The starting design is a nanobody set against a peptidoglycan-binding domain-containing protein from Spirulina subsalsa. Residues are numbered sequentially along each chain, not by an antibody scheme.

Target sequence: MKGSISATQIKFPILSEPLRLGSEGRFVKVLQLQLESQGFFLGRVDGVFGRNTLAAVRAFQAEFGLSIDGVVGAATWRNLGGEYYGREKVVFPMSIFS

Starting nanobody: QVQLQESGGGLVQAGGSLRLSCAASGNNSRIRIMGWYRQAPGKERELVASIASTGIAGYADSVKGRFTISRDNAKNTVYLQMNSLKPEDTAVYYCAAATRSFYGRGGPPTPADKYWGQGTQVTVSS

Predicted structure:
């Protein structure tokens, strides 16, 4: 990675790959923060999609009439307000998760 | 705003059972998930079980199959049935509850209000 210099070169990670049990990383931290703010998550925001995150996702899916599969695909992500993290102010600059 | 009161702890022999209760009172209308943490001396607290108002439950691997969480939404009360107890389950058990953000879905994530009880001691002798 050379100097990532220009904001116009930033390809924001849109959720085009599902998050599920075993997923790790900054998208899982964003997921956990959103679930926590909605009152669905009591676990640690650690960026690890473990069983506590799985239960929170399933609870969210049940509450909002989604398929209760524990997998965060497009429908679940959008219902969590997914596009909000594509707006820099809301997602907490990516540095929060580094 | 939300008060949590635990009960049901005590001393029990290994292999035995205990049932913990936790009642939520106060401004509890925004509570979505309730659960139980535990903290052994010198260790970080760990979430052992949680349950949503819909009945969806989650468990730590260390207690799955032995502990069952349940919830009475009318009473805003959560229960933890602990079976096949081991000395490793010895800890202070804290009831916890999380409320939804005032901003709802699609708003910025904000720290959720989390509430804790005072804790109840569970001691499992070998």
């Amino acid at each position: 990675m050379k100097g990532s210099i220009s904001a116009t070169q930033i390809k924001f990670p849109i959720l085009s790959e599902p998050l599920r049990l075993g997923s790790e990383g900054r998208f899982v931290k964003v997921l956990q923060l959103q679930l926590e703010s909605q009152g669905f998550f009591l676990g640690r925001v650690d960026g690890v999609f473990g069983r506590n995150t799985l239960a929170a996702v399933r609870a969210f899916q049940a509450e909002f009439g989604l398929s209760i599969d524990g997998v965060v695909g497009a429908a679940t992500w959008r219902n969590l307000g997914g596009e909000y993290y594509g707006r820099e102010k809301v997602v907490f600059p990516m540095s929060i998760f580094s | 705003q939300v008060q949590l009161q635990e009960s049901g702890g005590g001393l029990v022999q290994a292999g035995g059972s205990l049932r913990l209760s936790c009642a939520a009172s106060g401004n509890n209308s925004r509570i979505r998930i309730m659960g139980w943490y535990r903290q052994a001396p010198g260790k970080e607290r760990e979430l052992v079980a949680s349950i949503a108002s819909t009945g969806i439950a989650g468990y730590a691997d260390s207690v799955k199959g032995r502990f069952t969480i349940s919830r009475d939404n009318a009473k805003n009360t959560v229960y933890l049935q602990m079976n096949s107890l081991k000395p490793e389950d010895t800890a202070v058990y804290y009831c916890a509850a999380a409320t939804r953000s005032f901003y709802g879905r699609g708003g910025p994530p904000t720290p959720a209000d989390k509430y804790w009880g005072q804790g109840t001691q569970v001691t499992v002798s070998s």

The nanobody covers a target loop running from Gly39 to Gly43 and the helices on either side. Its Ile33, Tyr37, Leu47, Ala96 and Ala98 gather around the target's Leu42, while CDR2 lies along the helix bearing Arg58, Ala59 and Ala62. CDR3 meets the target's Glu36, Ser37 and Gln38. Salt bridges join the binder's Glu44, Asp61 and Lys114 to the target's Arg44, Arg51 and Glu36, respectively. All structures and binding outcomes here are computed from models of the complex, not measured. Each variant is built on the running best, initially the starting design, and compared with it.

G58L, in CDR2, is predicted to diminish binding. The binder's Gly58 only grazes the target's Ala55, and with leucine there the complex cannot be modeled reliably. A bulky, purely hydrophobic side chain may be a poor match for this partly polar helix face.

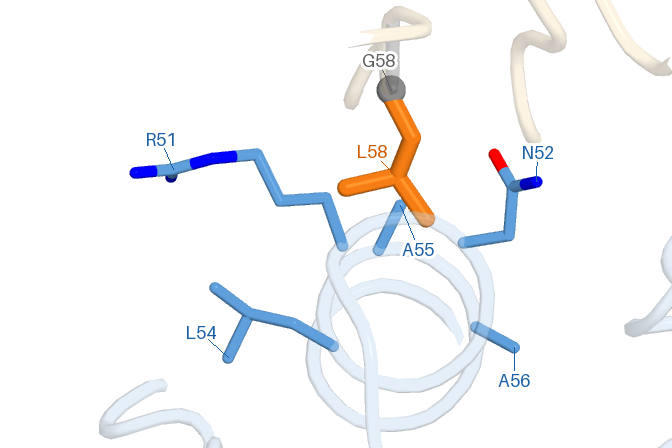
G58L is laid onto the earlier pose near the target's Arg51, Asn52 and Ala55, with the old side chain gray, the new one orange and target residues blue. Each close-up shows one of several predicted models, with close polar atoms joined by dashes; the text counts only contacts that most of the models share.

T99S, in CDR3, is predicted to be neutral. The binder's Thr99 skims the target from Glu36 to Gly39, and serine does much the same without reaching Glu36. A backbone hydrogen bond from the binder's Gly104 to the target's Gln38 disappears, suggesting that neither this bond nor the threonine methyl contributes much. The starting design stays.

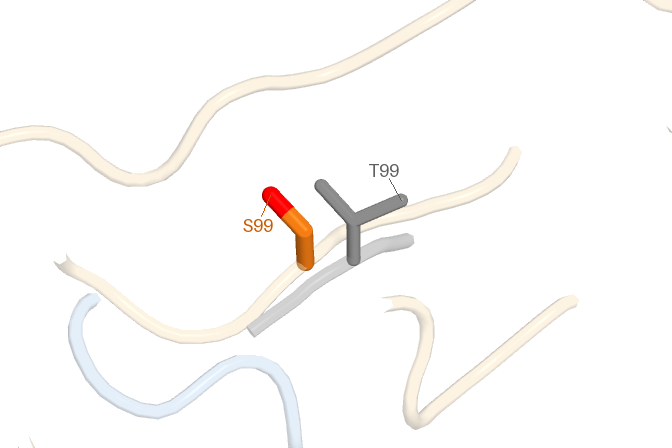
T99S is shown with no target residue close enough to be drawn.

The pair G35P+S53I is predicted to be strongly deleterious. Gly35 in CDR1 lightly touches the target's Leu42, and Ser53 in CDR2 lightly touches its Glu63; the variant has no dependable placement on the target. Proline could distort the strand it sits in, and isoleucine could put a greasy group beside a carboxylate, but the two effects cannot be separated.

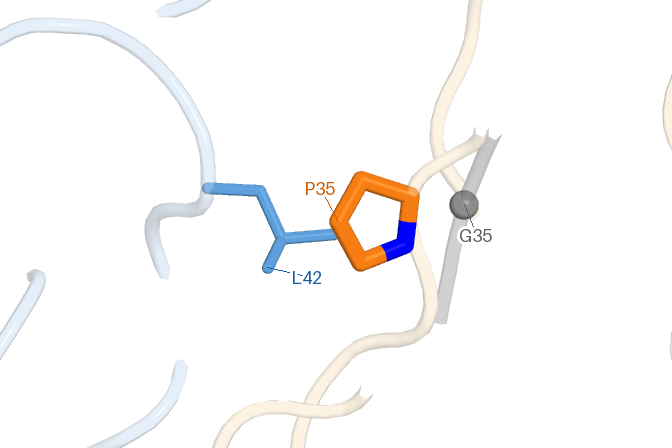
G35P is laid onto the earlier pose beside the target's Leu42.

With A112T, predicted binding is essentially unchanged. This CDR3 position trades the target's Glu36 for Ser37 as its packing partner, and the binder's Arg32 gains a salt bridge to the target's Glu63. Meanwhile the binder loses packing from Ala98 and Ser101, along with the Gly104 hydrogen bond. Gains and losses may simply cancel, and the substitution is not kept.

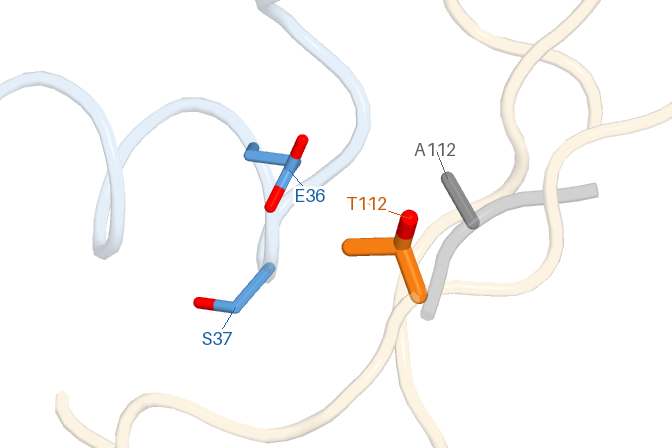
A112T is shown with the target's Glu36 and Ser37.

S50A, in CDR2, is predicted to diminish binding sharply. The binder's Ser50 makes only glancing contact with the target's Leu42 and Ala55, yet removing its hydroxyl leaves the binding mode uncertain. Those contacts do not explain so large an effect; perhaps the hydroxyl helps organize the nanobody's own binding face.

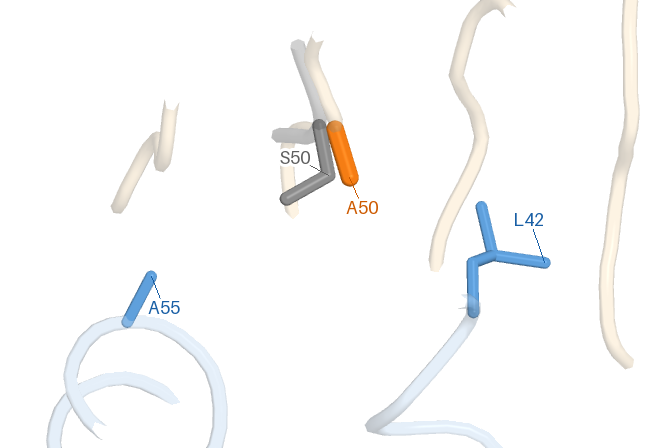
S50A is shown with the target's Leu42 and Ala55.

For M34Y+A112H, the prediction is neutral. Tyrosine in CDR1, like the methionine before it, scarcely reaches the target's Leu42. The binder's His112 rests against the target's Glu36 and Ser37 and hydrogen-bonds to the Glu36 backbone, and the Arg32 bridge to the target's Glu63 appears again. However, the binder's Ile33 loses its backbone hydrogen bond to the target's Gly39, and its Ala96 and Ala98 lose packing on the same target loop. New contacts at the edge seem to be offset at the center, and the running best is unchanged.

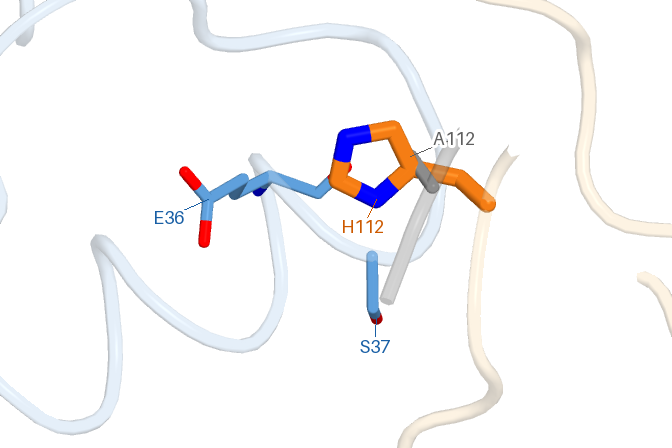
A112H is shown with the target's Glu36 and Ser37.

R100H+G104S, both in CDR3, is also predicted to be neutral. Histidine only brushes the target's Gln38, which Arg100 leans against, and Ser104 has no lasting contact in place of glycine's hydrogen bond. The nanobody settles differently, gaining the Arg32 bridge to the target's Glu63 while losing backbone hydrogen bonds from its Ile33 and Ser101. The original contacts with Gln38 look replaceable, but the pair is not carried forward.

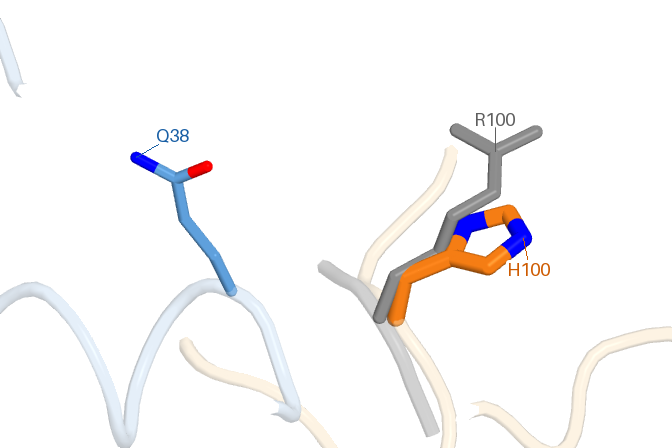
R100H is shown near the target's Gln38, with the old binder laid onto the new pose.

R100P+S101P is predicted to boost binding and becomes the running best. The binder's Pro100 sits lightly by the target's Gln38 and Gly39, while Pro101 gives up serine's backbone hydrogen bond to Ser37 and nestles against Gln38. The binder's Arg32 bridges to the target's Glu63 and its Ala112 meets Ser37, whereas the Ile33 and Gly104 hydrogen bonds and the contact between Ala98 and the target's Leu42 are lost.

The Arg32 bridge also forms in neutral variants, so it is unlikely to explain the gain alone. Proline restricts backbone motion and may hold CDR3 in a suitable shape, though neither substitution can be credited separately.

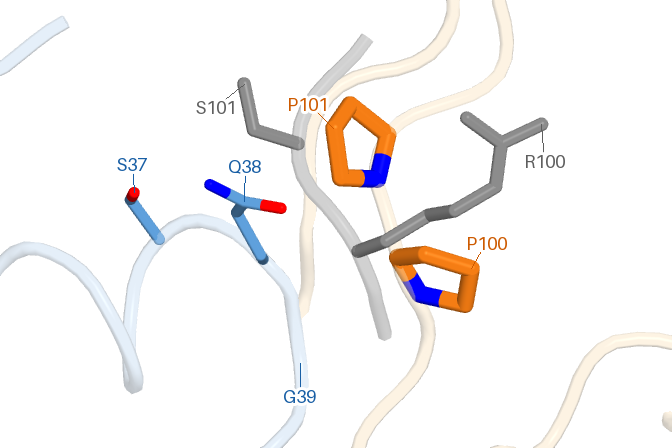
R100P+S101P is shown with the target's Ser37, Gln38 and Gly39.

P100N is predicted to be neutral against this new running best. Asparagine, like proline, makes only faint contact with the target's Gln38, and the binder's Ala112 slips off Ser37. The ring at position 100 therefore seems inessential, although Pro100 is retained.

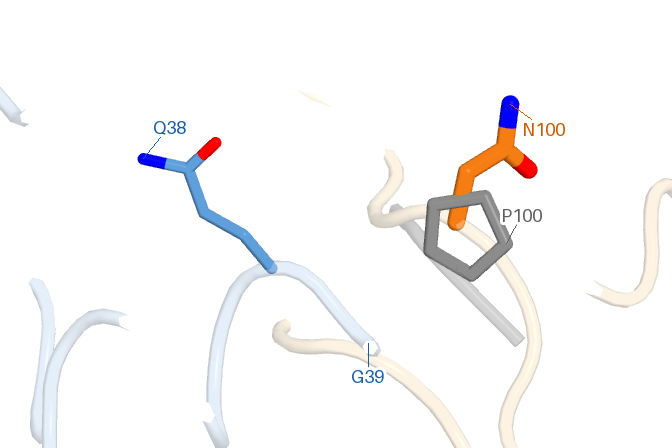
P100N is shown with the target's Gln38 and Gly39.

Reversing a CDR3 charge with K114E is predicted to be deleterious. The binder's Lys114 lies against the target's Glu36 and forms a salt bridge with it. Glutamate removes that pairing and brings two negative charges together, a likely reason for the decline. Lysine stays.

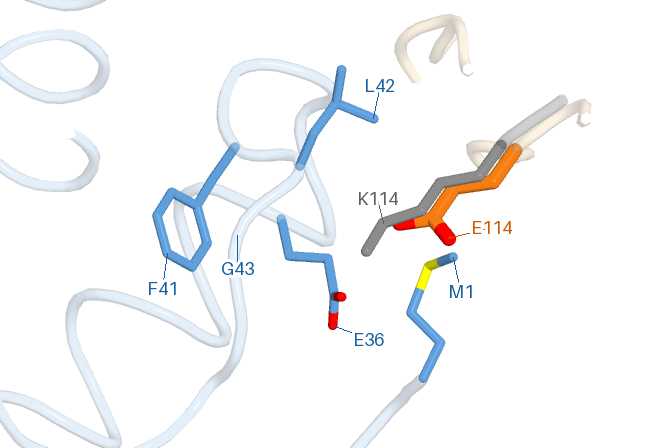
K114E is shown with the target's Glu36, Phe41, Leu42 and Gly43.

A57T, in CDR2, is predicted to be beneficial and joins the running best. Alanine just reaches the target's Ala55, and threonine adds a faint contact with its Arg58. So small a difference does not explain the gain. Threonine favors extended backbones and might steady this stretch of CDR2.

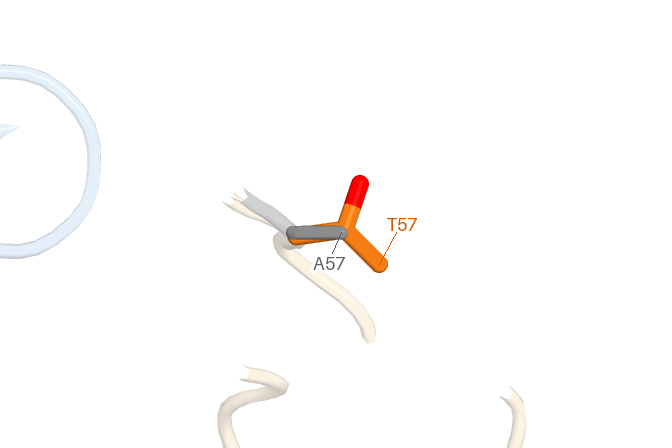
A57T is shown with no target residue close enough to be drawn.

G58D is predicted to boost binding greatly and is carried forward. Where glycine hardly engages the helix, the binder's Asp58 fits against the target's Ala55 and Arg58 and forms a salt bridge with that arginine. Nearby, the binder's Tyr37 moves its hydrogen bond from the target's Leu42 backbone to Asn52, its Leu47 leaves Leu42, and its Lys114 gains contact with Leu42.

Compare leucine at this position, albeit in the starting design. The two side chains branch alike but have opposite predicted effects, which suggests that the negative charge matters more than filling space.

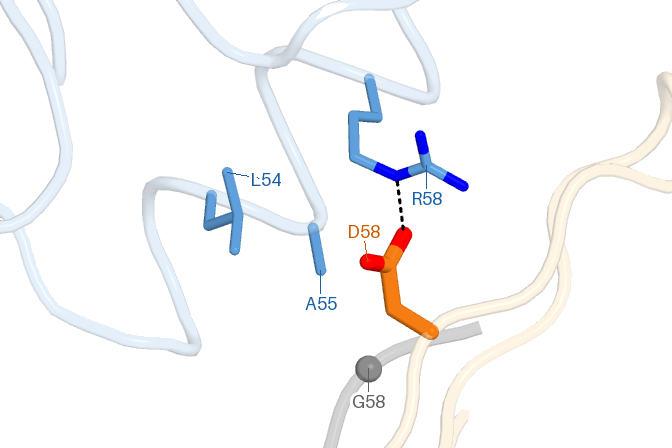
G58D is shown with the target's Leu54, Ala55 and Arg58.

P100A is predicted to leave binding about where it is. Alanine keeps the same light contact with the target's Gln38 and Gly39. Together with the asparagine result, this suggests a tolerant position, and the running best keeps its proline.

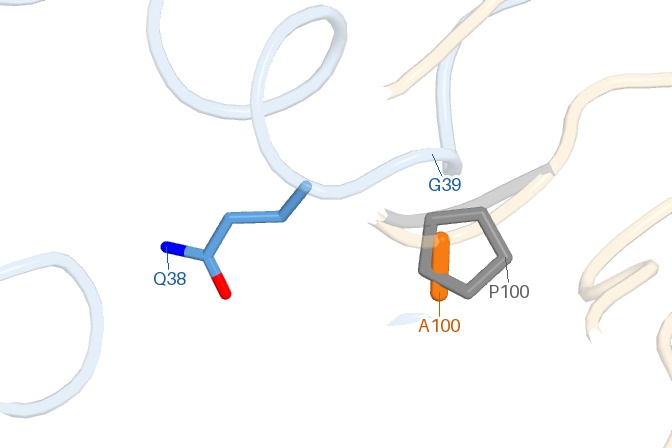
P100A is shown with the target's Gln38 and Gly39.

In CDR1, R32N+I33V is predicted to diminish binding. The binder's Asn32 hydrogen-bonds to the backbone of the target's Gln38 and Gly39 but cannot keep arginine's salt bridge to Glu63. Val33, one carbon smaller than isoleucine, holds the target's Phe40 but loses Leu42. The binder's Arg30 takes over Glu63 and its Ala98 regains Leu42, apparently without making up the difference. Either shortening could be responsible, and both are dropped.

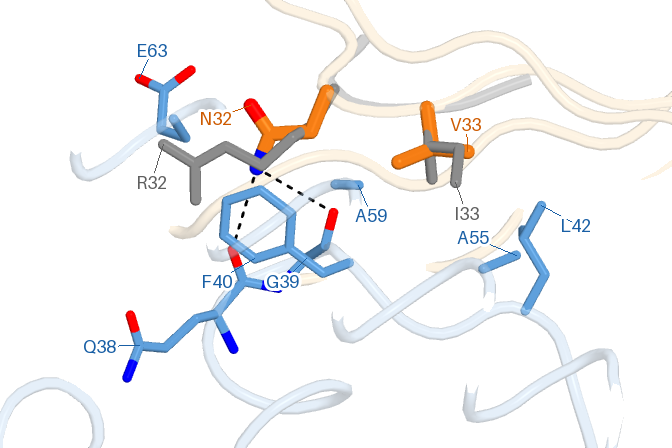
R32N+I33V is shown with the target's Gln38, Gly39, Phe40, Leu42 and Glu63.

D58G+P108Y is predicted to be strongly deleterious. Glycine gives up the salt bridge and packing with the target's Arg58, and the binder's Tyr37 returns from the target's Asn52 to the Leu42 backbone. Position 108 in CDR3 has no persistent target contact as either proline or tyrosine. Since G58D alone gives a large predicted gain, its reversal is the likely cause, though an effect of Tyr108 on loop shape cannot be excluded.

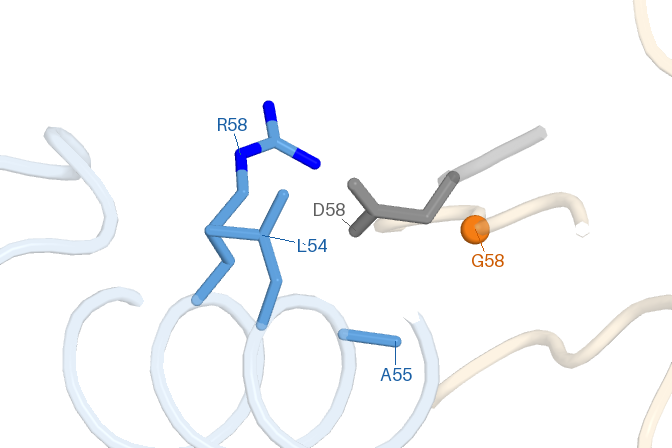
D58G is shown with the target's Leu54, Ala55 and Arg58.

For D58S+A98V, binding is predicted to diminish steeply. The binder's Ser58 hydrogen-bonds to the target's Asn52 but no longer engages Arg58, while Val98 in CDR3 adds the target's Leu42 to alanine's contact with Gly39. The nanobody repositions, with its Tyr37 and Leu47 turning back to Leu42 and its Ala52 leaving the target's Ala59. An uncharged hydroxyl seems a poor substitute for the carboxylate, although valine may share the blame. Neither substitution is kept.

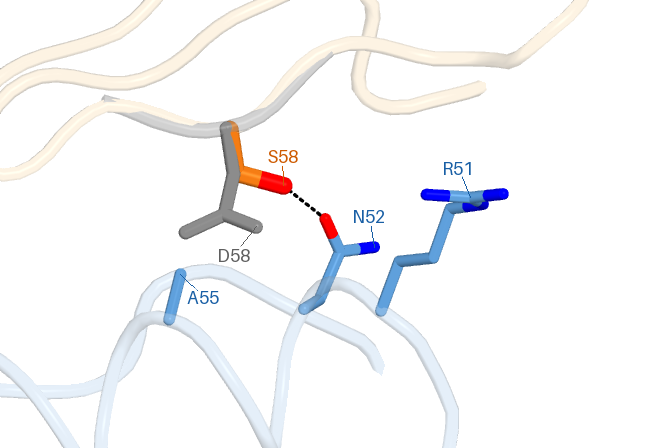
D58S is shown with the target's Arg51, Asn52 and Ala55, with the old binder laid onto the new pose.

The best design overall carries A57T+G58D+R100P+S101P. It is predicted to bind far better than the starting design, and its interface is modeled with confidence.

Final nanobody: QVQLQESGGGLVQAGGSLRLSCAASGNNSRIRIMGWYRQAPGKERELVASIASTGITDYADSVKGRFTISRDNAKNTVYLQMNSLKPEDTAVYYCAAATPPFYGRGGPPTPADKYWGQGTQVTVSS

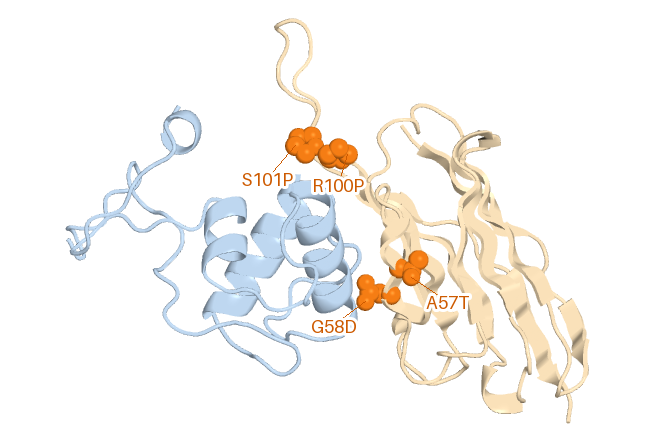
The whole final complex is shown with the target pale blue, the binder pale orange and the side chains that differ from the start as orange spheres.

For this target, the predictions favor complementary charges around a hydrophobic center. The clearest preferences are aspartate at binder position 58, facing the target's Arg58, and lysine at 114, facing its Glu36. The binder's Arg32 and Asp61 add salt bridges to the target's Glu63 and Arg51, though neither is tested alone. In the center, the binder's Ile33 covers the target's Phe40 and Leu42, its Tyr37 spans Leu42 and Asn52, and its Ile56 lies against Ala59, Ala62 and Ile68.

The predictions also favor keeping the binder's Ser50 and Thr57, for reasons the contacts leave open, and Pro101 beside the target's Gln38, whose benefit is seen only together with the change at 100. Binder positions 99, 100 and 112 tolerate the alternatives tried. The changes to avoid are a hydrophobic or uncharged residue at binder position 58, an acid at 114, removal of the hydroxyl at 50, shortening 32 and 33 together, and combining proline at 35 with isoleucine at 53.